Replacements in a minibinder for the methyltransferase UbiE/COQ5

The surface that the binder covered was a mixture of strands, helices and loops, with aromatic and aliphatic side chains lying among charged ones. It belonged to the bacterial ubiquinone/menaquinone biosynthesis methyltransferase UbiE/COQ5, of which the sequence here may be a single domain. All structures and outcomes below were predicted by a model, and none was checked by experiment.

Target sequence: MDMLSIARQKSNQVTWIEGDMTQFELKQKFNIITIFCDSLNYLSTDKDVKKTFQTVFHHLSDNGVFIFDVHTAYKMNTLFNNQSYIDETDNVFVGWDAIKGKEPLSVYHEMTFFVMQQDRSYQRFDESHYQRTFYEDTYKNFLKQVGFTDIKTFTDFNIEEHNENAHRLFFVVQK

Starting binder: MRIRISKEGGINVLIIAMLPIMSRIFLERFRERGGDEPAADLLREFLRITFRRDEIISRERRRR

The predicted pose of the binder on its target:
């Protein structure tokens, strides 16, 4: 999803808007902005990451907090380096190939889902995604270039943890 | 890309996420439960989806 859509927020209501995270204008400031579920990693260039940070900066209130998570470089090099994963829940089976991508710290996700229907047959879905991450210091430099000054990080959902072999890196950022 | 805007007790929250099929399936189950979607509940659901994907990776690593 990379088409731009300009959104108008209604006060006190939740609104779904399709748009481009690298460039949007909502004519509003936010106290909290999040980019979760490694969504930032779908941006494959440093230019697009910086544009996204700049767009977030413009929409963040003066005392607001920007929070995002990314795959670690360790995860890309060890867990998304030509590895395959399978999983099955009560009604979904997934086959997942994480194939080392062409760019540094990148991966192609080739995913096949079988989703149980009400009649107990399965419907097949296939997804192909490209993700790229950057080193922690690289993200910090991008954030500083945009104008953020208070940058904290932690790993694996524990705000007091910073493990070099972690799978996920969180940033908590303020202007 | 899908952008979600919500307001919680005078706090404006912007949630930005890419929603692949797996995330849509989990999000649809959340909506089918009939919950109004305060920003906190939606964030919790996104974190749950993230936990699930990380769990798949960890389980396969232990098998190897």
């Amino acid at each position: 999803m990379d088409m731009l859509s300009i959104a108008r927020q209604k006060s006190n209501q939740v609104t779904w808007i399709e748009g481009d995270m690298t460039q949007f204008e909502l004519k509003q400031k936010f106290n909290i902005i999040t980019i979760f579920c490694d969504s930032l990693n779908y941006l494959s260039t440093d230019k697009d990451v910086k544009k996204t940070f700049q767009t977030v900066f413009h929409h963040l209130s003066d005392n607001g907090v920007f929070i995002f998570d990314v795959h670690t470089a360790y995860k890309m090099n060890t867990l998304f380096n030509n590895q395959s994963y399978i999983d099955e829940t009560d009604n979904v089976f997934v086959g997942w190939d994480a194939i080392k991508g062409k760019e540094p710290l990148s991966v192609y996700h080739e995913m096949t889902f079988f989703v149980m229907q009400q009649d107990r047959s399965y419907q097949r879905f296939d997804e192909s995604h490209y993700q790229r991450t950057f080193y922690e210091d690289t993200y910090k430099n991008f954030l500083k270039q945009v104008g953020f000054t208070d940058i904290k990080t932690f790993t694996d959902f524990n705000i007091e943890e910073h493990n070099e072999n972690a799978h996920r890196l969180f940033f908590v950022v303020q202007k | 890309m899908r952008i979600r805007i919500s307001k919680e007790g005078g706090i404006n929250v912007l949630i930005i996420a890419m929603l692949p099929i797996m995330s849509r399936i989990f999000l649809e189950r959340f909506r089918e439960r009939g919950g109004d979607e305060p920003a906190a509940d939606l964030l919790r659901e996104f974190l749950r989806i993230t936990f699930r994907r990380d769990e798949i990776i960890s389980r396969e690593r232990r098998r190897r």

The 64-residue starting design had no reliably predicted position on the target. Each variant was made from the running best and compared with it, and its replacements were carried forward only if it scored above. Replacements always refer to the binder.

The first variant combined M to K at position 18, L to R at position 27 and E to S at position 60, and scored about level with the start. These sites lay in a loop, the first helix and the second helix, respectively. Neither design settled convincingly on the target, so there were no dependable contacts to compare.

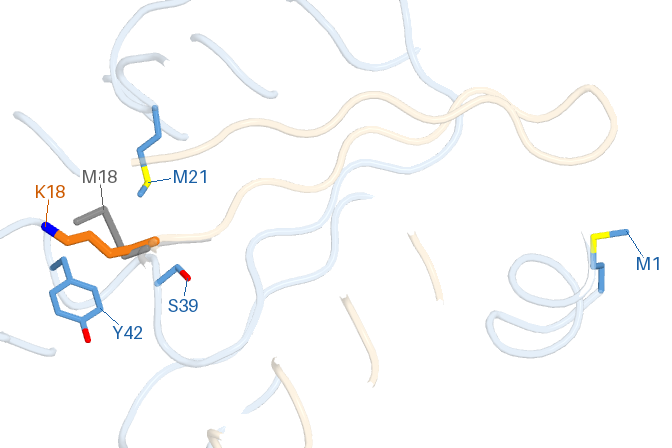
M to K at position 18 near target M1, M21, S39 and Y42, with the old side chain in gray, the new one in orange and target residues in blue. Here and below, any dashes link polar atoms that lie close in one sampled model; the text counts only contacts that most of the models share.

Replacing P with S at position 38 gave a variant that scored above the start and became the running best. The binder now had a credible placement, yet S38, in the loop between its helices, made no consistent contact with the target. The benefit was probably indirect: proline restricts the backbone, and serine may have let the helices sit more favorably.

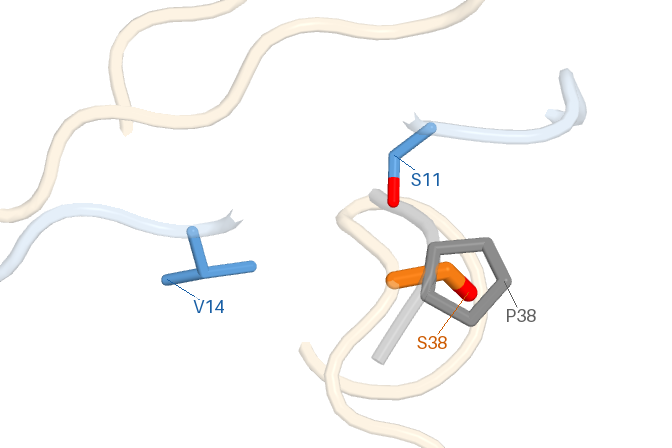
P to S at position 38, with target S11 and V14.

With I to L at position 16, the design scored about the same, and isoleucine stayed. On the binder's second strand, I16 had packed against target M21, F24 and I35, with a backbone hydrogen bond to T34. Leucine preserved these and added target I33, while binder R2 and I56 lost packing elsewhere. This hydrophobic site appeared to accept either isomer.

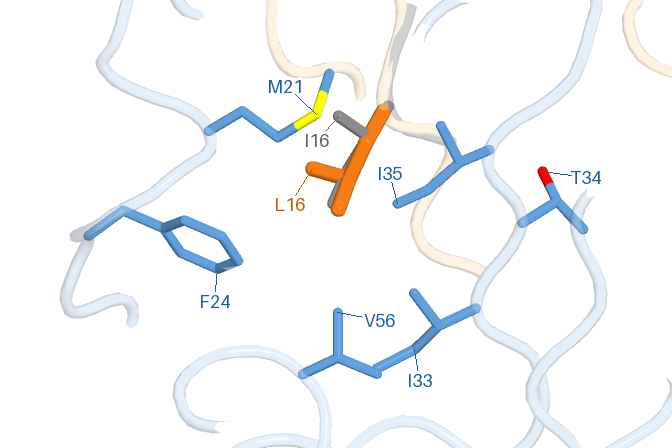
I to L at position 16, with target M21, F24, I33, T34 and I35.

A variant with I to W at position 3, N to L at position 12 and R to D at position 44 scored below the running best. Its placement on the target became uncertain. Binder I3 had paired its backbone with target I17 and packed on F24, while binder N12 had paired with target N31 and I32. R44 had no lasting contact. A bulky tryptophan could have disturbed the strand pairing, but so could the change at 12, and the effects could not be separated.

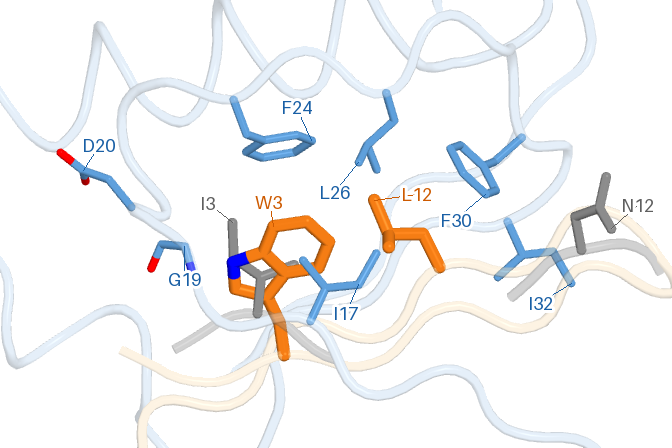
I to W at position 3 and N to L at position 12, with target I17, F24, F30 and I32.

A to E at position 17 and T to A at position 50 together scored above the running best, and both were kept. E17, on the second strand, only grazed target W16 and S39. In the second helix, T50 had touched target C37, F157 and R168, whereas alanine touched only C37. Binder L19 and I49 also came against target C37, and binder I57 reached H167, although R29 and I56 lost contacts. The smaller residue may have let the helix settle closer, but neither replacement was tried alone.

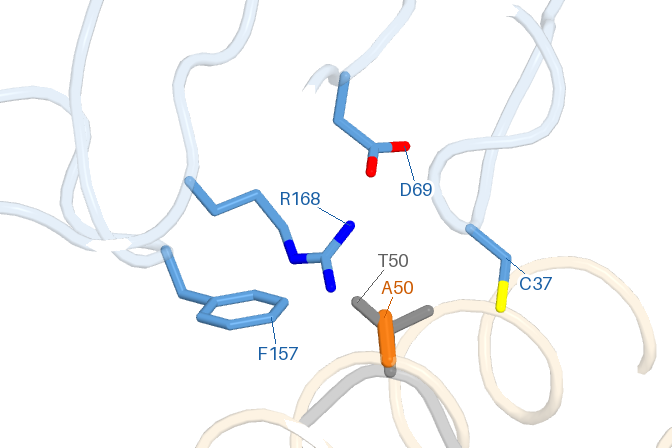
T to A at position 50, with target C37, F157 and R168.

The pairing of I to S at position 3 with I to F at position 16 scored far below the running best. No trustworthy placement remained. Both isoleucines had packed on target F24 from strands hydrogen-bonded to the target's backbone. Serine presumably offered too little hydrophobic surface, or phenylalanine was too large for the space beside target M21 and I35, or both.

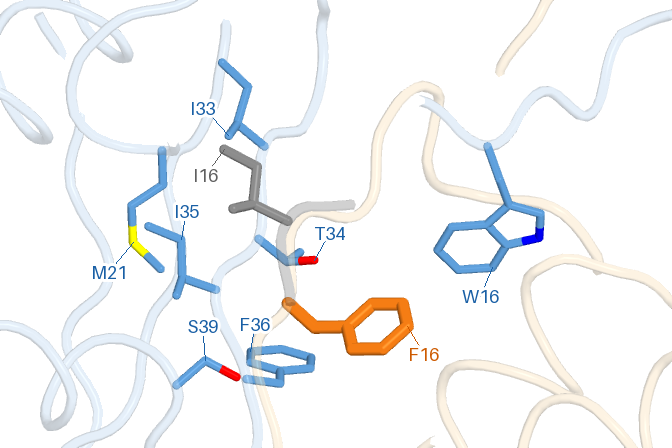
I to F at position 16, laid onto the earlier design's pose, with target M21, I33, T34 and I35.

When I to V at position 5 accompanied R to V at position 64, the variant scored below the running best. Valine, one carbon shorter than isoleucine, kept the first strand's backbone bond to target T15 and its packing on F30, but no longer reached L26. At the binder's C-terminus, the hydrogen bond from R64 to target Q83 disappeared. Either loss could have mattered.

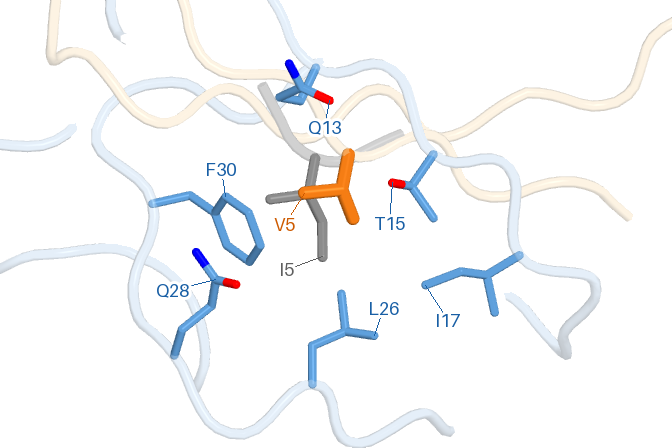
I to V at position 5, with target T15, L26 and F30.

Next came M to F at position 22 and R to I at position 53, which scored below the running best. In the first helix, M22 had spread across target F113, V115, F125 and E127. The rigid ring packed only on F113 and M111, though the backbone bond to E127 survived. Meanwhile, position 53 exchanged a salt bridge with target D38 for packing on W96. Extra hydrophobic character did not help in this combination.

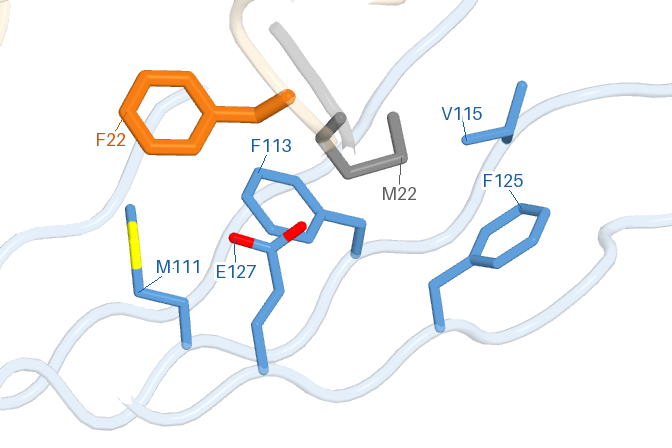
M to F at position 22, with target M111, F113, V115, F125 and E127.

The combination of R to K at position 29, L to I at position 47 and F to H at position 51 also scored below the running best. Position 29 was marginal to the interface with either residue. In the second helix, I47 met the same target rings as leucine, F36, F157 and F170, and H51 still lay on F157. The contacts did not explain the decline, although isoleucine generally suits a helix less well than leucine.

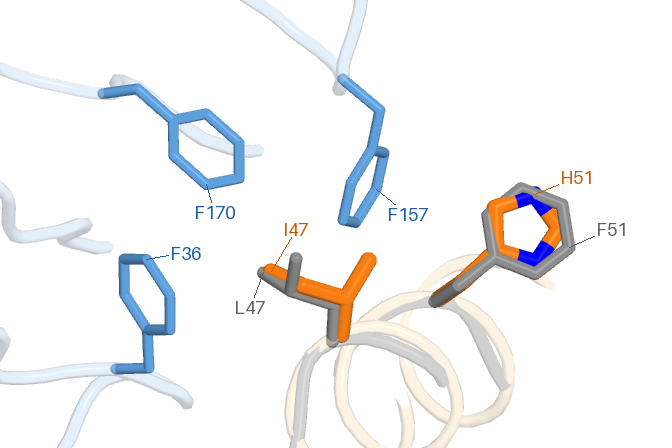
L to I at position 47 and F to H at position 51, with target F36, F157 and F170.

V to T at position 13 with M to L at position 22 scored below the running best. Threonine retained the packing on target I32, but put a polar hydroxyl beside that hydrophobic partner. Leucine kept only target F113 from methionine's broad patch and lost the backbone bond to E127. Together with the phenylalanine variant, this suggested that a long, flexible chain fitted position 22, though both variants carried a second replacement.

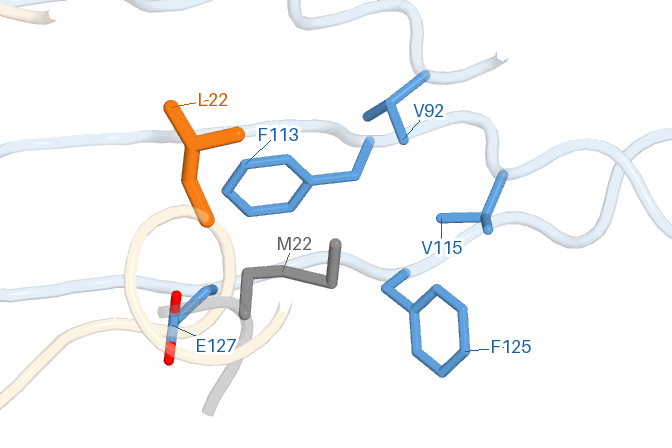
M to L at position 22, with target F113, V115, F125 and E127.

A variant carrying N to D at position 12 and I to P at position 21 scored above the running best and took its place. Aspartate reproduced asparagine's packing on target F30 and its backbone bonds with N31 and I32. Proline, which has no amide hydrogen, packed on target E127 where isoleucine had made a backbone hydrogen bond, and binder R61 gained target L79. Proline often suits the start of a helix and may have steadied this one, but its share of the gain was unknown.

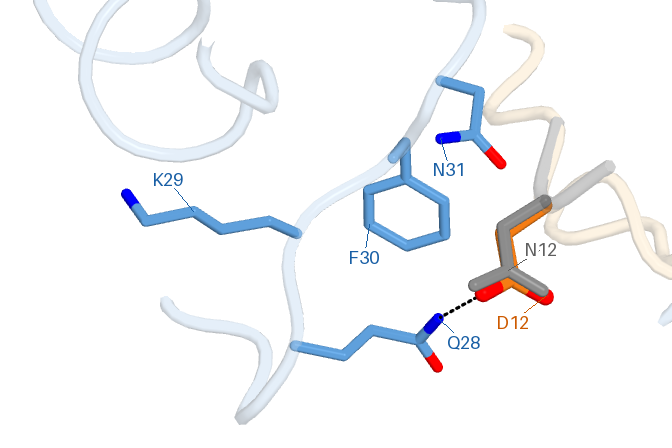
N to D at position 12, with target K29, F30 and N31.

On its own, R to Q at position 53 scored level with the running best and was not retained. Glutamine gave up the salt bridge with target D38, kept the packing on W96 and hydrogen-bonded to R168. The salt bridge therefore seemed dispensable, at least when another polar interaction replaced it.

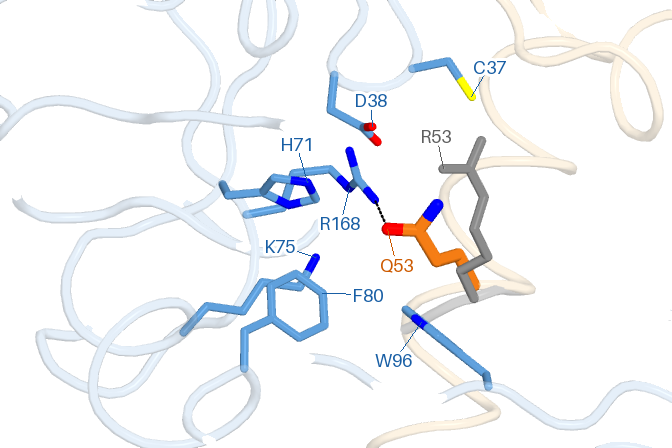
R to Q at position 53, with target D38, W96 and R168.

I to V at position 5 returned alongside K to R at position 7, and the variant scored below the running best. R7 merely brushed target N12 and Q13, where lysine had made no steady contact. Valine again lost target L26. The same loss with different partner replacements pointed toward a need for isoleucine's reach, without isolating it.

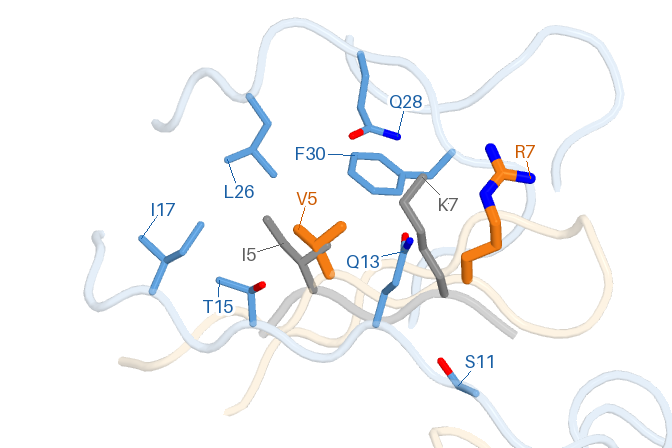
I to V at position 5 and K to R at position 7, with target Q13, T15, L26 and F30.

Changing I to M at position 3 and M to F at position 18 left the design scoring below the running best. Binder M3 kept the backbone pairing and target F24, and added packing on I17. In the loop, F18 kept the backbone bond to target S39 and the packing on Y42, but lost M21. These modest differences did not clearly account for the result.

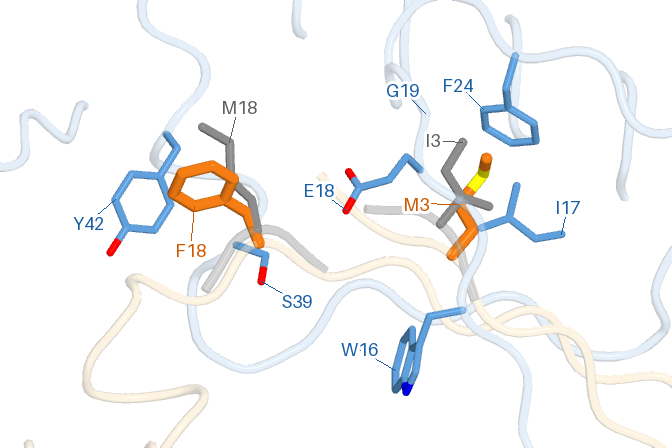
I to M at position 3 and M to F at position 18, with target I17, F24, S39 and Y42.

S to D at position 58 scored on a par with the running best, so serine remained. Aspartate turned a glancing contact between the second helix and target H167 into a hydrogen bond, and binder F51 and D54 gained packing. Such a bond may bring little benefit where water can satisfy the same groups.

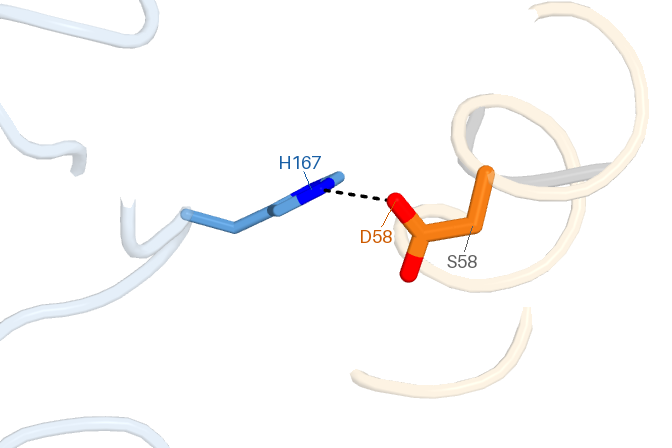
S to D at position 58, with target H167.

The single replacement of S to M at position 6 scored above the running best and was carried forward. Serine had lightly touched target Q13, and methionine had no persistent target partner. The interface offered no explanation, though an effect on the binder's own first strand was possible.

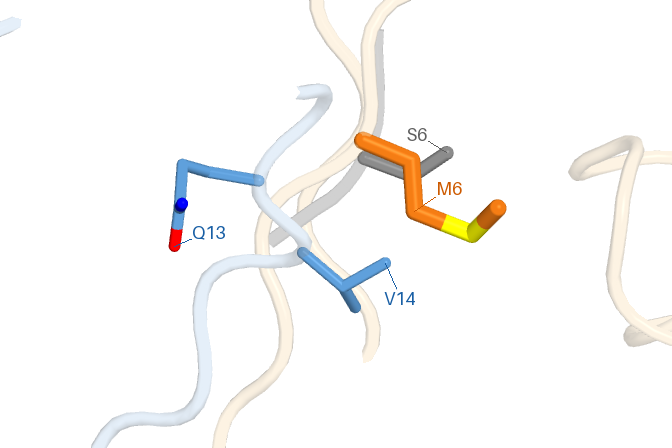
S to M at position 6, with target Q13 and V14.

With I to Y at position 57 and E to D at position 60, the design scored far below the running best. I57 had nestled among target L79, F80, Y85, W96 and H167, and E60 had rested on Y85. Neither new residue held a steady contact, the binder shifted, and its R53 lost target W96. Tyrosine was plausibly too large for this pocket, while the shorter aspartate may also have weakened the helix.

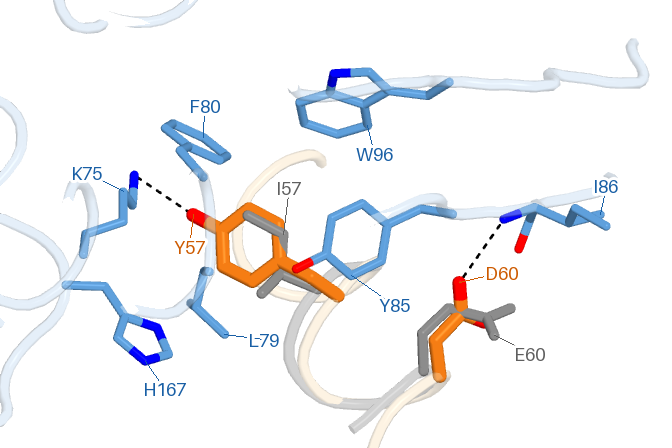
I to Y at position 57 and E to D at position 60, with target L79, F80, Y85, W96 and H167.

I to L at position 3 combined with F to R at position 51 scored above the running best, and both were adopted. Leucine kept the backbone pairing with target I17 and packed on F24, where isoleucine had by then been touching I17 and L26. Position 51 moved from target D156 and F170 to F157, a ring against which arginine's long chain can lie. Binder A50 gained target F157 and R168, while binder R53 left W96 and also moved away from the like-charged R168. Any of these changes could have contributed.

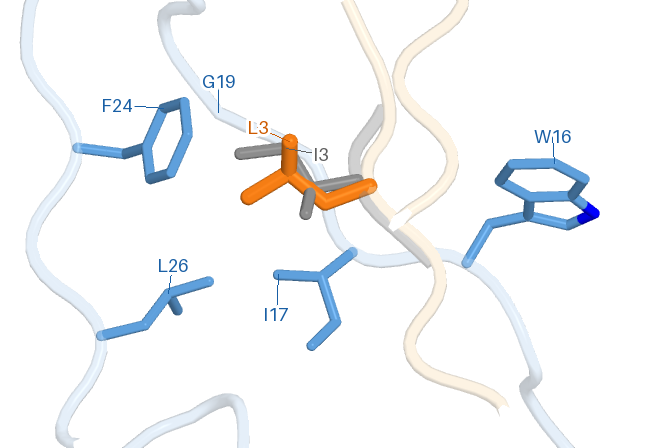
I to L at position 3, with target I17, F24 and L26.

V to I at position 13, M to K at position 18 and R to N at position 31 together scored above the running best and were kept. Isoleucine brought a larger hydrophobic group to target I32. Lysine retained the backbone bond to target S39 and the packing on Y42 while losing M21, as phenylalanine had, so that loss alone was a poor guide to outcome. Position 31 only skimmed the target before and after. The contacts did not reveal which replacement helped.

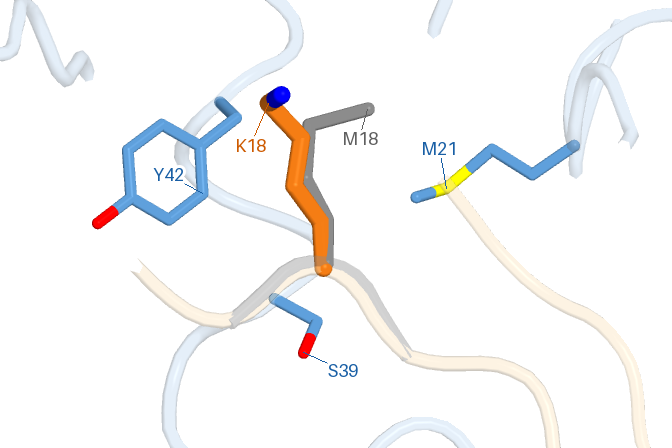
M to K at position 18, with target M21, S39 and Y42.

That variant was the best overall, scoring far above the start, with a confidently predicted interface.

Final binder: MRLRIMKEGGIDILIIEKLPPMSRIFLERFNERGGDESAADLLREFLRIARRRDEIISRERRRR

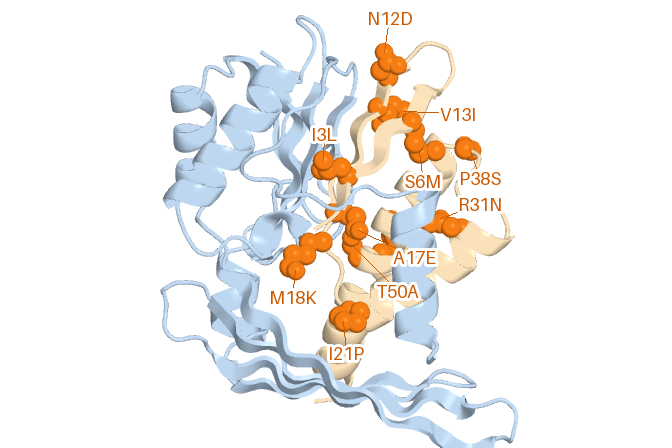
The whole final complex, with the target in pale blue, the binder in pale orange and side chains that differ from the start as orange spheres.

Overall, the predictions favored a binder whose strands paired with the target's backbone at I17 and from N31 to T34, with aliphatic side chains covering target M21, F24, L26, F30 and I32. That meant leucine at binder position 3, isoleucine at 5 and 13, leucine at 14, and isoleucine or leucine at 16. On the helices, they favored flexible M22 against target F113 and F125, L47 against F36, F157 and F170, small A50 beside C37, and I57 in the pocket formed by L79, F80, Y85 and W96. Salt bridges to target D38, K75, D87 and R168 accompanied this packing, although the one to D38 was replaceable and an added hydrogen bond to H167 brought no gain. Serine at binder position 38 and methionine at 6 helped without steady target contacts.

The predictions argued against aromatic rings at binder positions 3, 16, 22 and 57, shorter side chains at 5 and 22, and small polar residues at 3 and 13. Those cautions all came from variants with several replacements, so they were less certain for any one position than as a general preference for closely fitted, non-aromatic hydrophobic side chains at these sites.